The binder covered a surface of its target made of a short helical stretch, the loops on either side of it and the edge of a neighbouring strand, where acidic side chains lay beside hydrophobic ones. The target was a halobacterial output domain-containing protein from Halorussus, possibly a single domain of it, and the binder was a nanobody (VHH). All structures and outcomes here were computed, not measured, so each ranking reflects predicted binding only.

Target sequence: MSEKQSAVRRKTLLTHELEADQTPSEGVVAAVSSASGTDPGAMEPLATSIDPDAVDALFADHYDGTARGTGLVQFSYAGYEVVVNGDGLVSVLDDS

Starting nanobody: QVQLQESGGGLVQAGDSLRLSCAASGRTSNIFLMGWFRQAPGKEREFVAASSRNEMYADSVKGRFTISRNNAKNTVYLQMNSLKPEDTAVYYCVAVDSSGRFRYGGSGLDFYWGQGTQVTVSS

Backbone model:
């Protein structure tokens, strides 16, 4: 069992890389589903925690190819802290 | 068909506050999101904050910056408190217009960008 130094300040449960045909909001649900072991259909709707259309608009790189840059948005969803990055990564954290 | 006018940038000291404003004009009825990105020299443009049904913030500014919106004036504001030298950048206003759909390969979102306003934070 290896010790992860970054886990001392917070726990990253998993990091999900968005698929080419997956929106950021779909990736958030998929990542939290994987972290929790809960089927996506049984999970609370993402919209109760954050506007999924806004997340998709801000972090989906599929319209004109213009780089919007990097950046992290962090919010609570289904009992987890979720981080969405402009580089196509979704991280699920357990806030301890 | 949407024009964005930023204002409020300037040179300040670390620890100071600034408030940016961005007013949208033109065909504004379908704007569902207004927000801010920034770009420092030699870096990629990065997300700062956005307002739609919710307010969203980049992790680096959460707790220090507050976004607000006056829908009657189609204006978004960014209150920047506890400014740091690393906040130095050109700040761009963005507005996102929906033609009614969010679909792959179909009708998409239109993004409108302001010209940018310089914020410089000296130590």
């Amino acid at each position: 069992m290896s010790e992860k130094q970054s886990a001392v300040r917070r726990k990253t449960l998993l990091t999900h890389e968005l698929e080419a045909d997956q929106t950021p909001s779909e990736g958030v649900v998929a990542a939290v589903s994987s972290a929790s072991g809960t089927d996506p259909g049984a999970m609370e709707p993402l919209a109760t925690s954050i506007d999924p259309d806004a997340v998709d608009a801000l972090f989906a790189d599929h319209y004109d190819g213009t780089a919007r840059g990097t950046g992290l948005v962090q919010f609570s969803y289904a009992g987890y802290e979720v981080v969405v990055n402009g580089d196509g990564l979704v991280s699920v954290l357990d806030d301890s | 068909q949407v024009q964005l006018q930023e204002s409020g940038g300037g040179l300040v000291q670390a620890g100071d506050s600034l408030r940016l404003s961005c007013a949208a004009s033109g065909r504004t009825s379908n704007i569902f999101l207004m927000g801010w990105f920034r770009q420092a020299p030699g870096k990629e443009r990065e997300f700062v904050a956005a307002s739609s049904r919710n307010e969203m913030y980049a992790d680096s500014v959460k707790g220090r910056f507050t976004i607000s919106r006056n829908n009657a004036k189609n204006t978004v504001y960014l209150q920047m408190n506890s400014l740091k030298p690393e906040d130095t950048a050109v700040y761009y206003c963005v507005a996102v217009d929906s033609s009614g759909r969010f679909r792959y390969g179909g009708s998409g979102l239109d993004f409108y960008w302001g010209q940018g306003t310089q914020v410089t934070v000296s130590s």

Residues are numbered sequentially along each chain, with no antibody scheme. In the starting model, CDR2 lay against the target's I50–D51 loop, and its D59 made a backbone hydrogen bond with the target's strand residue L72. F32 of CDR1 rested on the target's D53, while L109 and F111 of CDR3 rested on the target's A57. The binder's L33, F37, F47, A50 and M56 gathered around the target's L58, and framework residues 45 to 47 ran along the target's T70.

Round 1 made two mutations in the binder's CDR2, R53→L and N54→R, and the variant ranked about level with the start. L53 still packed against the target's D51 and added a backbone hydrogen bond to it. R54 kept the contact with the target's I50 and reached T48, but bonded to the backbone of A47 where the asparagine had bonded to that of D51. The gains and losses may have cancelled, and the start remained the running best.

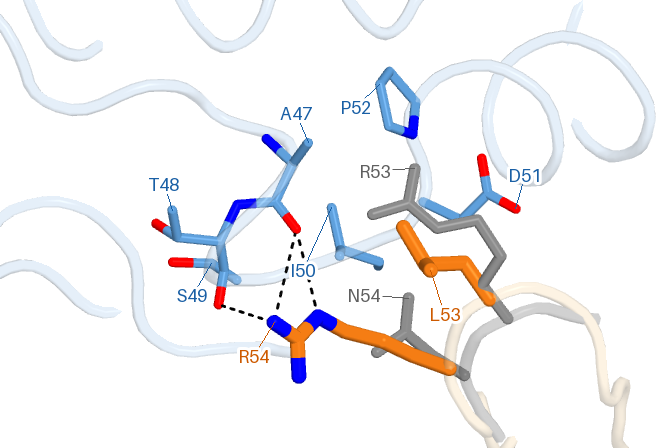
R53→L and N54→R beside target residues A47 to P52, with the old side chains in gray, the new ones in orange and the target's residues in blue. Only one of the repeated predictions is pictured each time, with dashes for its possible hydrogen bonds; the text follows the consensus of the predictions, so the two can differ.

Round 2 tried D59→L in CDR2, which ranked better. Like the aspartate, the leucine lay against the target's L72 and made a backbone hydrogen bond with it. The pairing with the strand was therefore unchanged, and the likely gain was a nonpolar neighbour for L72 in place of a charge that is costly to shield from water. The binder's R45 lost its backbone bond to the target's T70, but the variant became the running best.

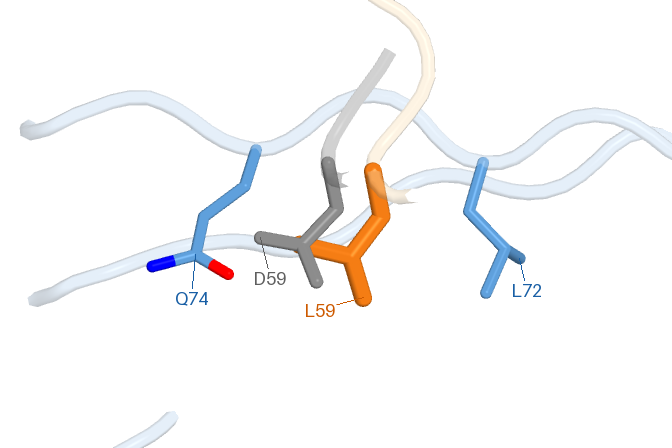
D59→L with the target's L72 and Q74.

In round 3, F32→D in CDR1 together with L109→R in CDR3 ranked worse. The phenylalanine had covered the target's D53 and the leucine its A57, and neither replacement held a lasting contact, although the binder's R101 moved against D53. An aspartate would be expected to repel D53, and an arginine is a poor partner for an alanine's methyl group, so either mutation could have done the damage. Neither was kept.

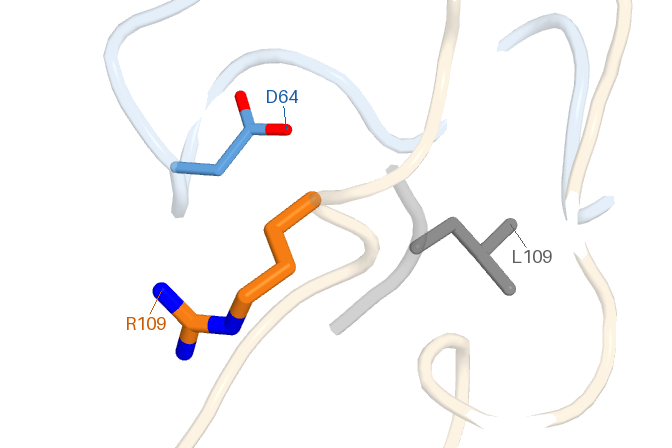
L109→R and the target's D64, with the old binder laid onto the new pose.

Round 4 combined R53→Y and A58→W in CDR2 and ranked far worse. The binder's R53 had lain against the target's D51, while its A58 had only grazed the target's L72. The variant could not be docked with confidence, so it had no contacts to interpret. A tryptophan may have been too large for the alanine's place beside the strand, but the two mutations were not separated.

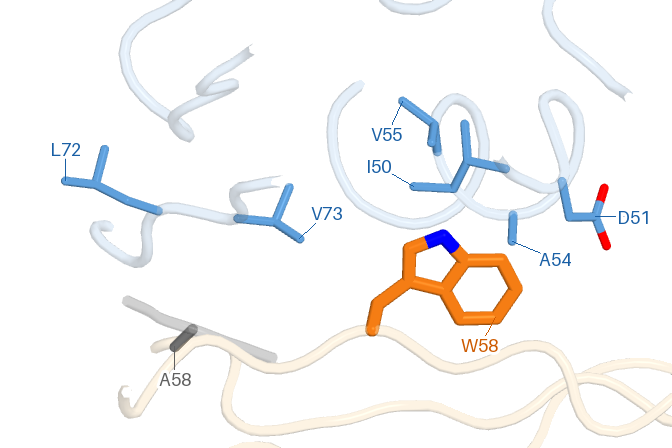
A58→W near the target's I50, A54, L72 and V73, with the variant laid onto the earlier design's pose.

F32→K, the sole mutation of round 5, also ranked far worse. A lysine might have looked a natural partner for the target's acidic D53, yet the prediction no longer settled on a reliable complex. The phenylalanine's broad, flat ring apparently gave something, in packing on D53 or in shaping CDR1, that an opposite charge could not replace.

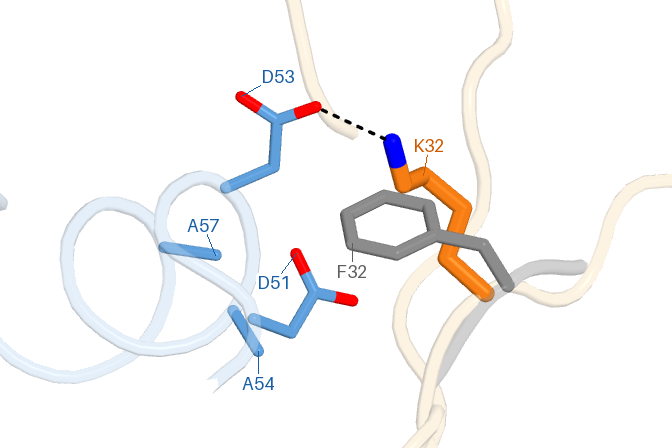
F32→K with the target's D51, D53, A54 and A57.

Round 6 paired L59→F in CDR2 with F111→L in CDR3, and the result ranked below the running best. The new ring at binder position 59 lay against the target's Q74, and both the packing and the backbone bond with L72 were gone. L111 only brushed the target's A57, where the phenylalanine had packed against both A57 and Y63. The binder's V96 picked up A57, but its A50 left the target's L58. Both mutated sites had lost contacts, so neither could be singled out.

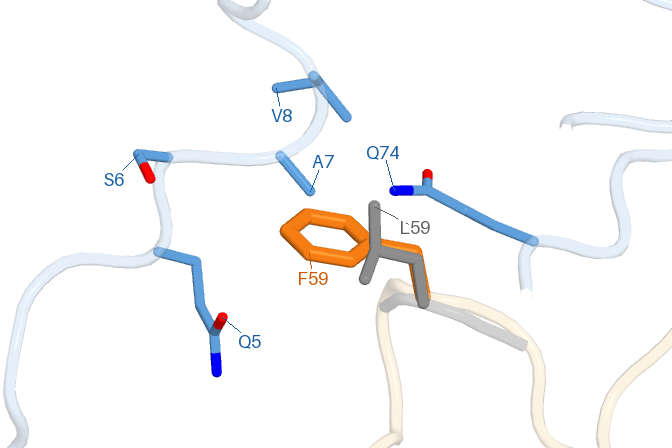
L59→F near the target's Q74 and residues Q5 to V8, with the old binder laid onto the new pose.

With S52→K and M56→F in CDR2, round 7 ranked far worse and gave no dependable binding pose. The small serine had hydrogen-bonded to the target's D51, and the flexible methionine had fitted among the target's I50, A54 and L58. Both replacements were bulkier, and crowding at either site was a plausible cause.

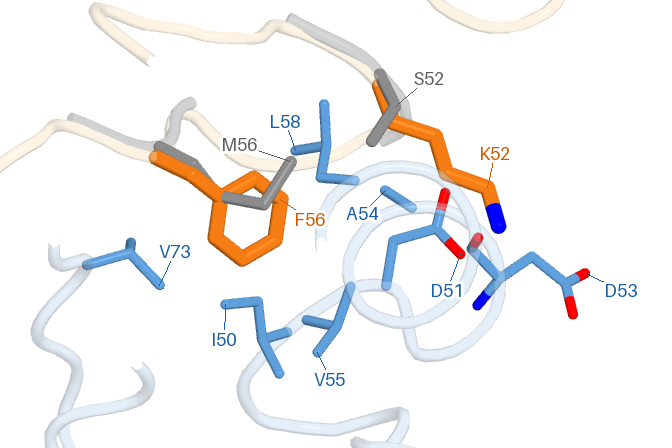
S52→K and M56→F near the target's I50, D51, A54 and L58, with the variant laid onto the earlier design's pose.

Round 8 tested F111→V alone in CDR3, and it ranked worse. The valine gave up the ring's packing against the target's A57 and Y63 and made only glancing contact with T66. Elsewhere, the binder's A50 came away from the target's L58, and its R53 gained a backbone hydrogen bond to the target's D51. This single mutation suggested that hydrophobicity was not enough at position 111, and that the side chain needed the reach and breadth of a ring.

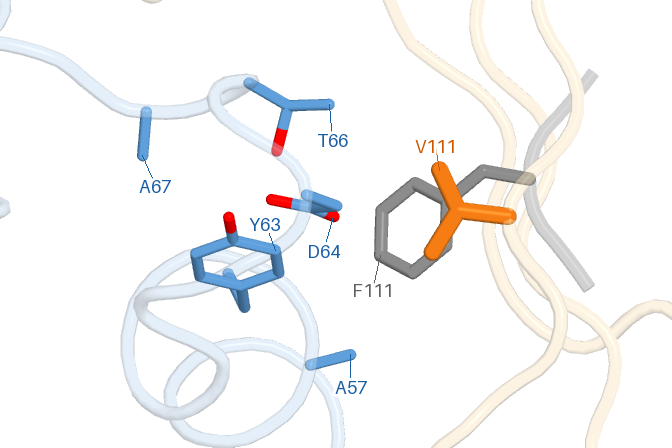
F111→V with the target's A57, Y63 and T66.

Round 9 introduced N54→M and M56→I in CDR2, and the pair ranked better. M54 gave up the asparagine's hydrogen bond to the backbone of the target's D51 and packed against S49 and I50, while the binder's R53 gained a backbone bond to D51. I56 stayed on the target's I50 and exchanged contacts with A54 and L58 for one with V73. Two nonpolar side chains now met I50, which may explain the gain, though their shares of it were unknown. Both joined L59 in the running best.

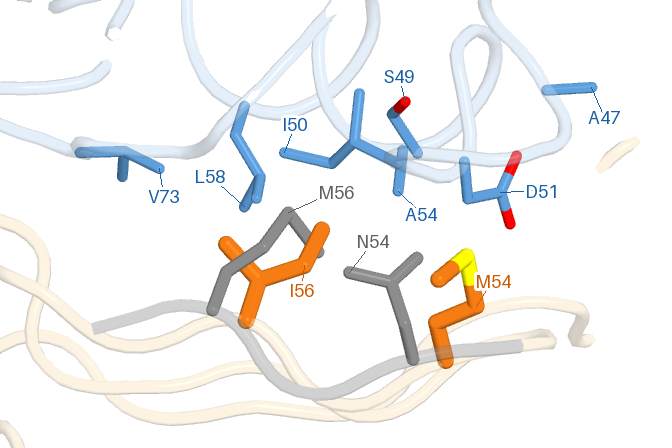
N54→M and M56→I with the target's S49, I50, D51 and V73.

A worse ranking followed M54→W in CDR2 and F111→M in CDR3 in round 10. The tryptophan kept the target's I50 but lost S49, and the binder's R53 lost its backbone bond to the target's D51. M111 lay against the target's R68, away from A57 and H62, which the phenylalanine had touched in the running best. The binder's V96 again moved onto A57. The result agreed with a preference for a ring at position 111, although W54 may also have contributed.

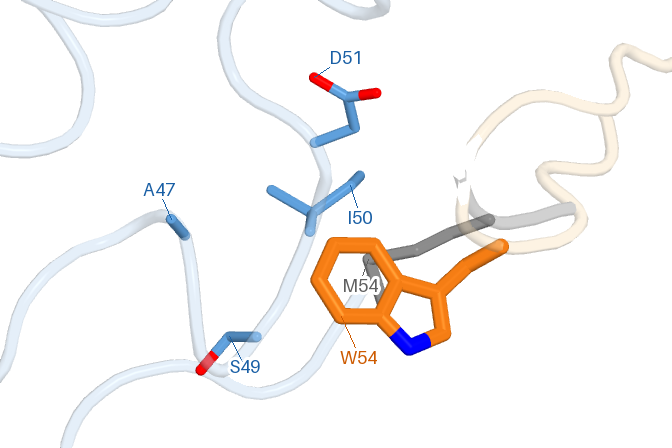
M54→W with the target's S49, I50 and D51.

Round 11 made F32→L in CDR1 and S52→R in CDR2, and it ranked far worse. In place of the serine's hydrogen bond to the target's D51, the arginine formed salt bridges with D51 and D53 and packed against A54, which the binder's I56 also reached. However, L32 did not keep the phenylalanine's hold on D53, the binder's M54 left the target's S49, and its F111 left A57. The long arginine may have disturbed the fit, or the missing ring may have mattered more. In either case, new salt bridges did not make up for what was lost.

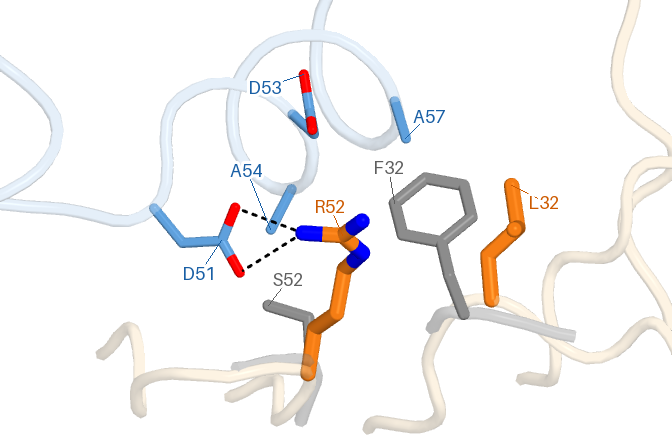
F32→L and S52→R with the target's D51, D53, A54 and A57.

Round 12 changed adjacent CDR1 residues, F32→P and L33→F, and ranked far below the running best. The original pair had covered the target's helix, F32 at D53 and L33 at A54 and L58. The variant's placement was too uncertain to show new contacts. Proline removed the ring and restricted the backbone, while phenylalanine added bulk against the helix, and either could have upset the loop.

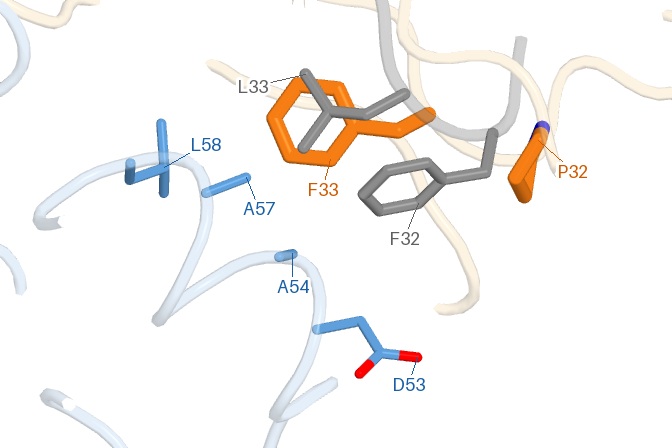
F32→P and L33→F with the target's D53, A54, A57 and L58.

In round 13, R53→W in CDR2 and F111→Y in CDR3 ranked better. The arginine had met the target's D51 through packing, a backbone hydrogen bond and a salt bridge. The tryptophan gave up the salt bridge, but still packed against D51, hydrogen-bonded to it and extended over I50. Y111 kept the ring on the target's A57 and added a hydrogen bond to that residue's backbone, though it no longer touched H62. The binder's M54 also lost the target's S49. Each new side chain offered an aromatic face with a hydrogen-bond donor, which seemed to suit this partly polar surface, but neither was tested alone. Both were carried into the running best.

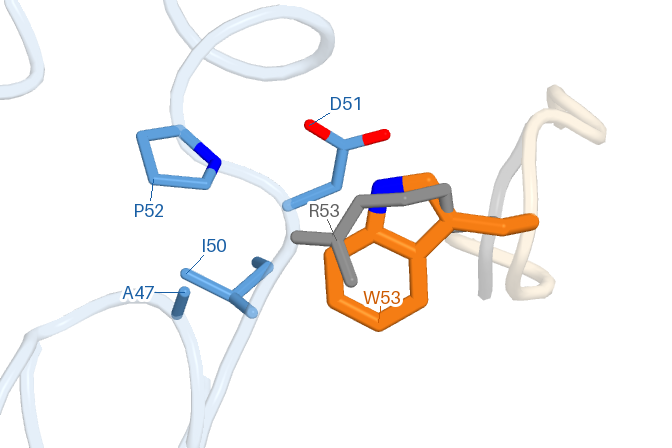
R53→W with the target's I50, D51 and P52.

Round 14 tried D110→W and Y111→M in CDR3, which ranked far worse and left the complex without a trustworthy pose. The binder's D110 had made no persistent contact with the target, whereas Y111 had supplied packing and a hydrogen bond at the target's A57. Losing the tyrosine was a likely cause, though a tryptophan next door could also have reshaped the loop.

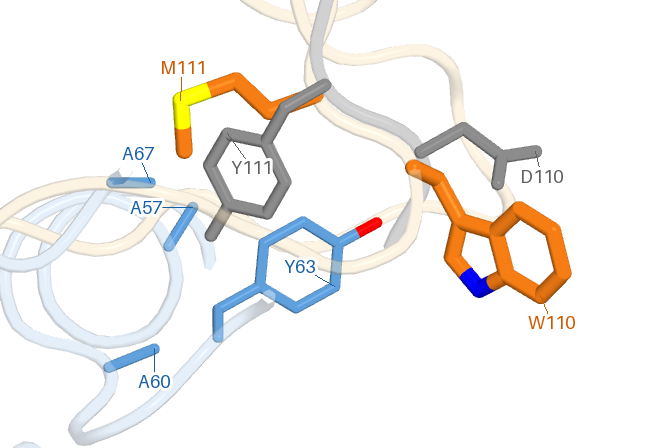
D110→W and Y111→M near the target's A57, A60, Y63 and A67, with the variant laid onto the earlier design's pose.

A58→L in CDR2 and D110→K in CDR3 left the ranking about the same in round 15. The new leucine packed against the target's G71 and L72, where the alanine had scarcely reached L72. The lysine, like the aspartate before it, stayed clear of the target. The added packing brought no evident benefit in this pairing, and the running best was unchanged.

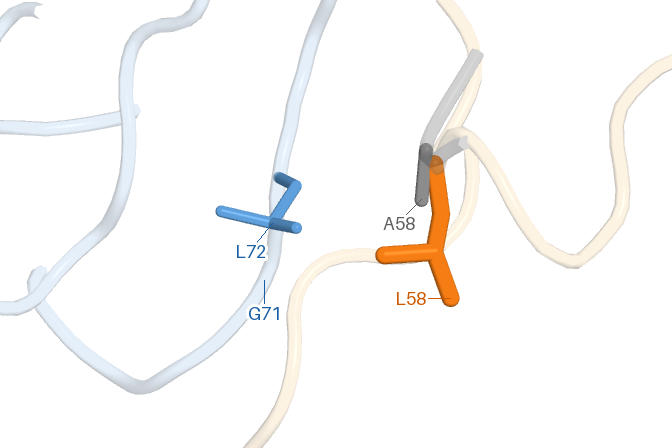
The binder's A58→L with the target's G71 and L72.

Round 16 made the single mutation I56→F in CDR2, and it ranked far worse. In the running best, the isoleucine sat among the target's I50, L58 and V73. The phenylalanine kept I50 and L58 and added D51, A54 and V55, but lost V73. A wider spread of contacts was thus no sign of a better fit. The rigid ring was probably the wrong size or shape for a site that had accepted methionine and isoleucine, and it could have been enough to account for round 7.

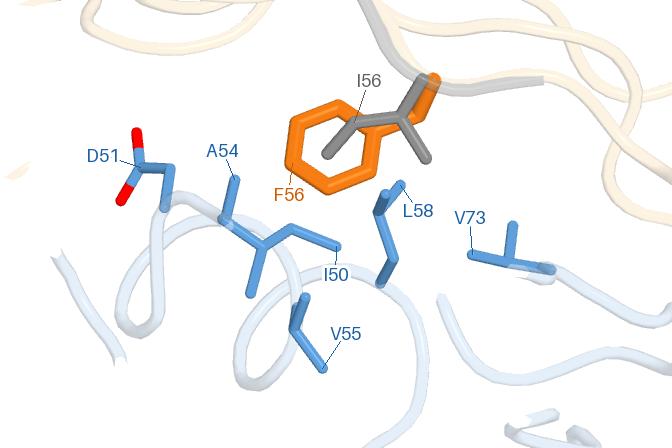
I56→F with the target's I50, D51, A54, V55, L58 and V73.

Round 17 put I56→N in CDR2 together with L109→Y in CDR3, and this too ranked far worse. The asparagine held only the target's I50, losing L58 and V73. The tyrosine kept the leucine's contact with the target's A57 and added D56. A polar amide in a hydrophobic site was the more obvious liability, but the tyrosine's own effect was not isolated.

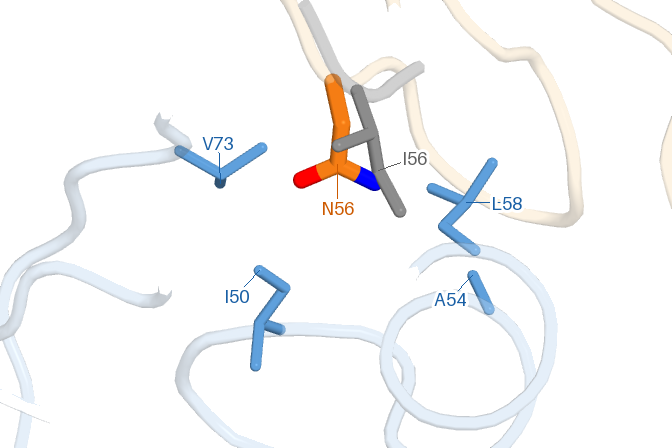
I56→N with the target's I50, A54, L58 and V73.

N30→S in CDR1 made no appreciable difference to the ranking in round 18. Neither the asparagine nor the serine was in sustained contact with the target, which fitted a position outside the interface. The mutation was not kept.

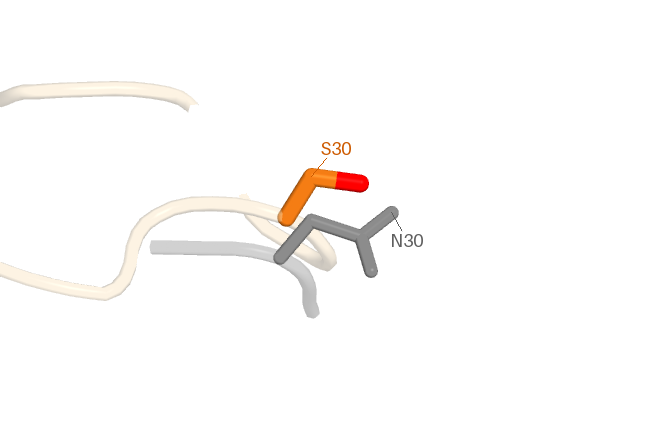
N30→S, with no target residue close enough to be drawn.

The best design overall came from round 13 and carried R53→W, N54→M, M56→I, D59→L and F111→Y. It ranked far better than the start, and its interface was predicted with confidence.

Final nanobody: QVQLQESGGGLVQAGDSLRLSCAASGRTSNIFLMGWFRQAPGKEREFVAASSWMEIYALSVKGRFTISRNNAKNTVYLQMNSLKPEDTAVYYCVAVDSSGRFRYGGSGLDYYWGQGTQVTVSS

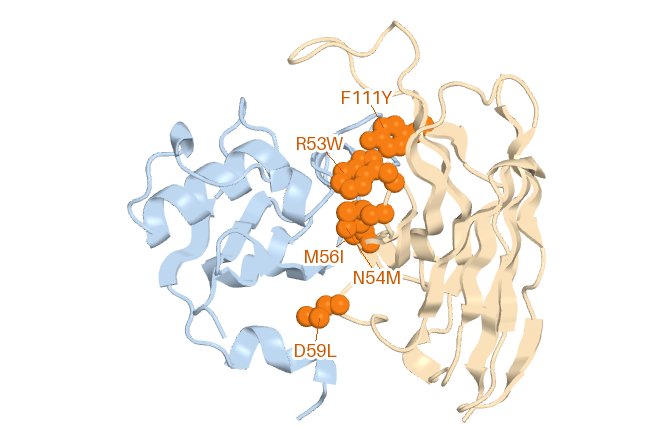
The whole final complex, with the target in pale blue, the binder in pale orange and the side chains that differ from the start as orange spheres.

Taken together, the predictions favored a binder that covered the target's I50, L58, L72 and V73 with well-fitted nonpolar side chains. At binder position 56 that meant isoleucine or methionine, at 59 a leucine that kept the backbone bond to the strand, and at 54 probably a methionine. The binder's L33, F37, F47 and A50 lay around the target's L58, and its framework backbone bonded to T70, though of these residues only L33 was ever varied. The predictions also favored aromatic side chains at three binder sites: phenylalanine at 32 over the target's D53, tryptophan at 53 over its I50 and D51, and phenylalanine or tyrosine at 111 against its A57. The tryptophan and tyrosine were supported only as a pair. A small hydrogen-bonding serine at 52 and a leucine at 109 were retained, with their alternatives tested only alongside other mutations.

The predictions disfavored removing the ring at binder position 32 or 111 and putting a ring at 56. With less certainty, they disfavored a polar residue at 56, a ring at 59 and a long basic side chain at 52. Although the target displayed D51 and D53, no variant that added a positive charge ranked better, and the modelled gains came with close packing and uncharged hydrogen-bonding groups.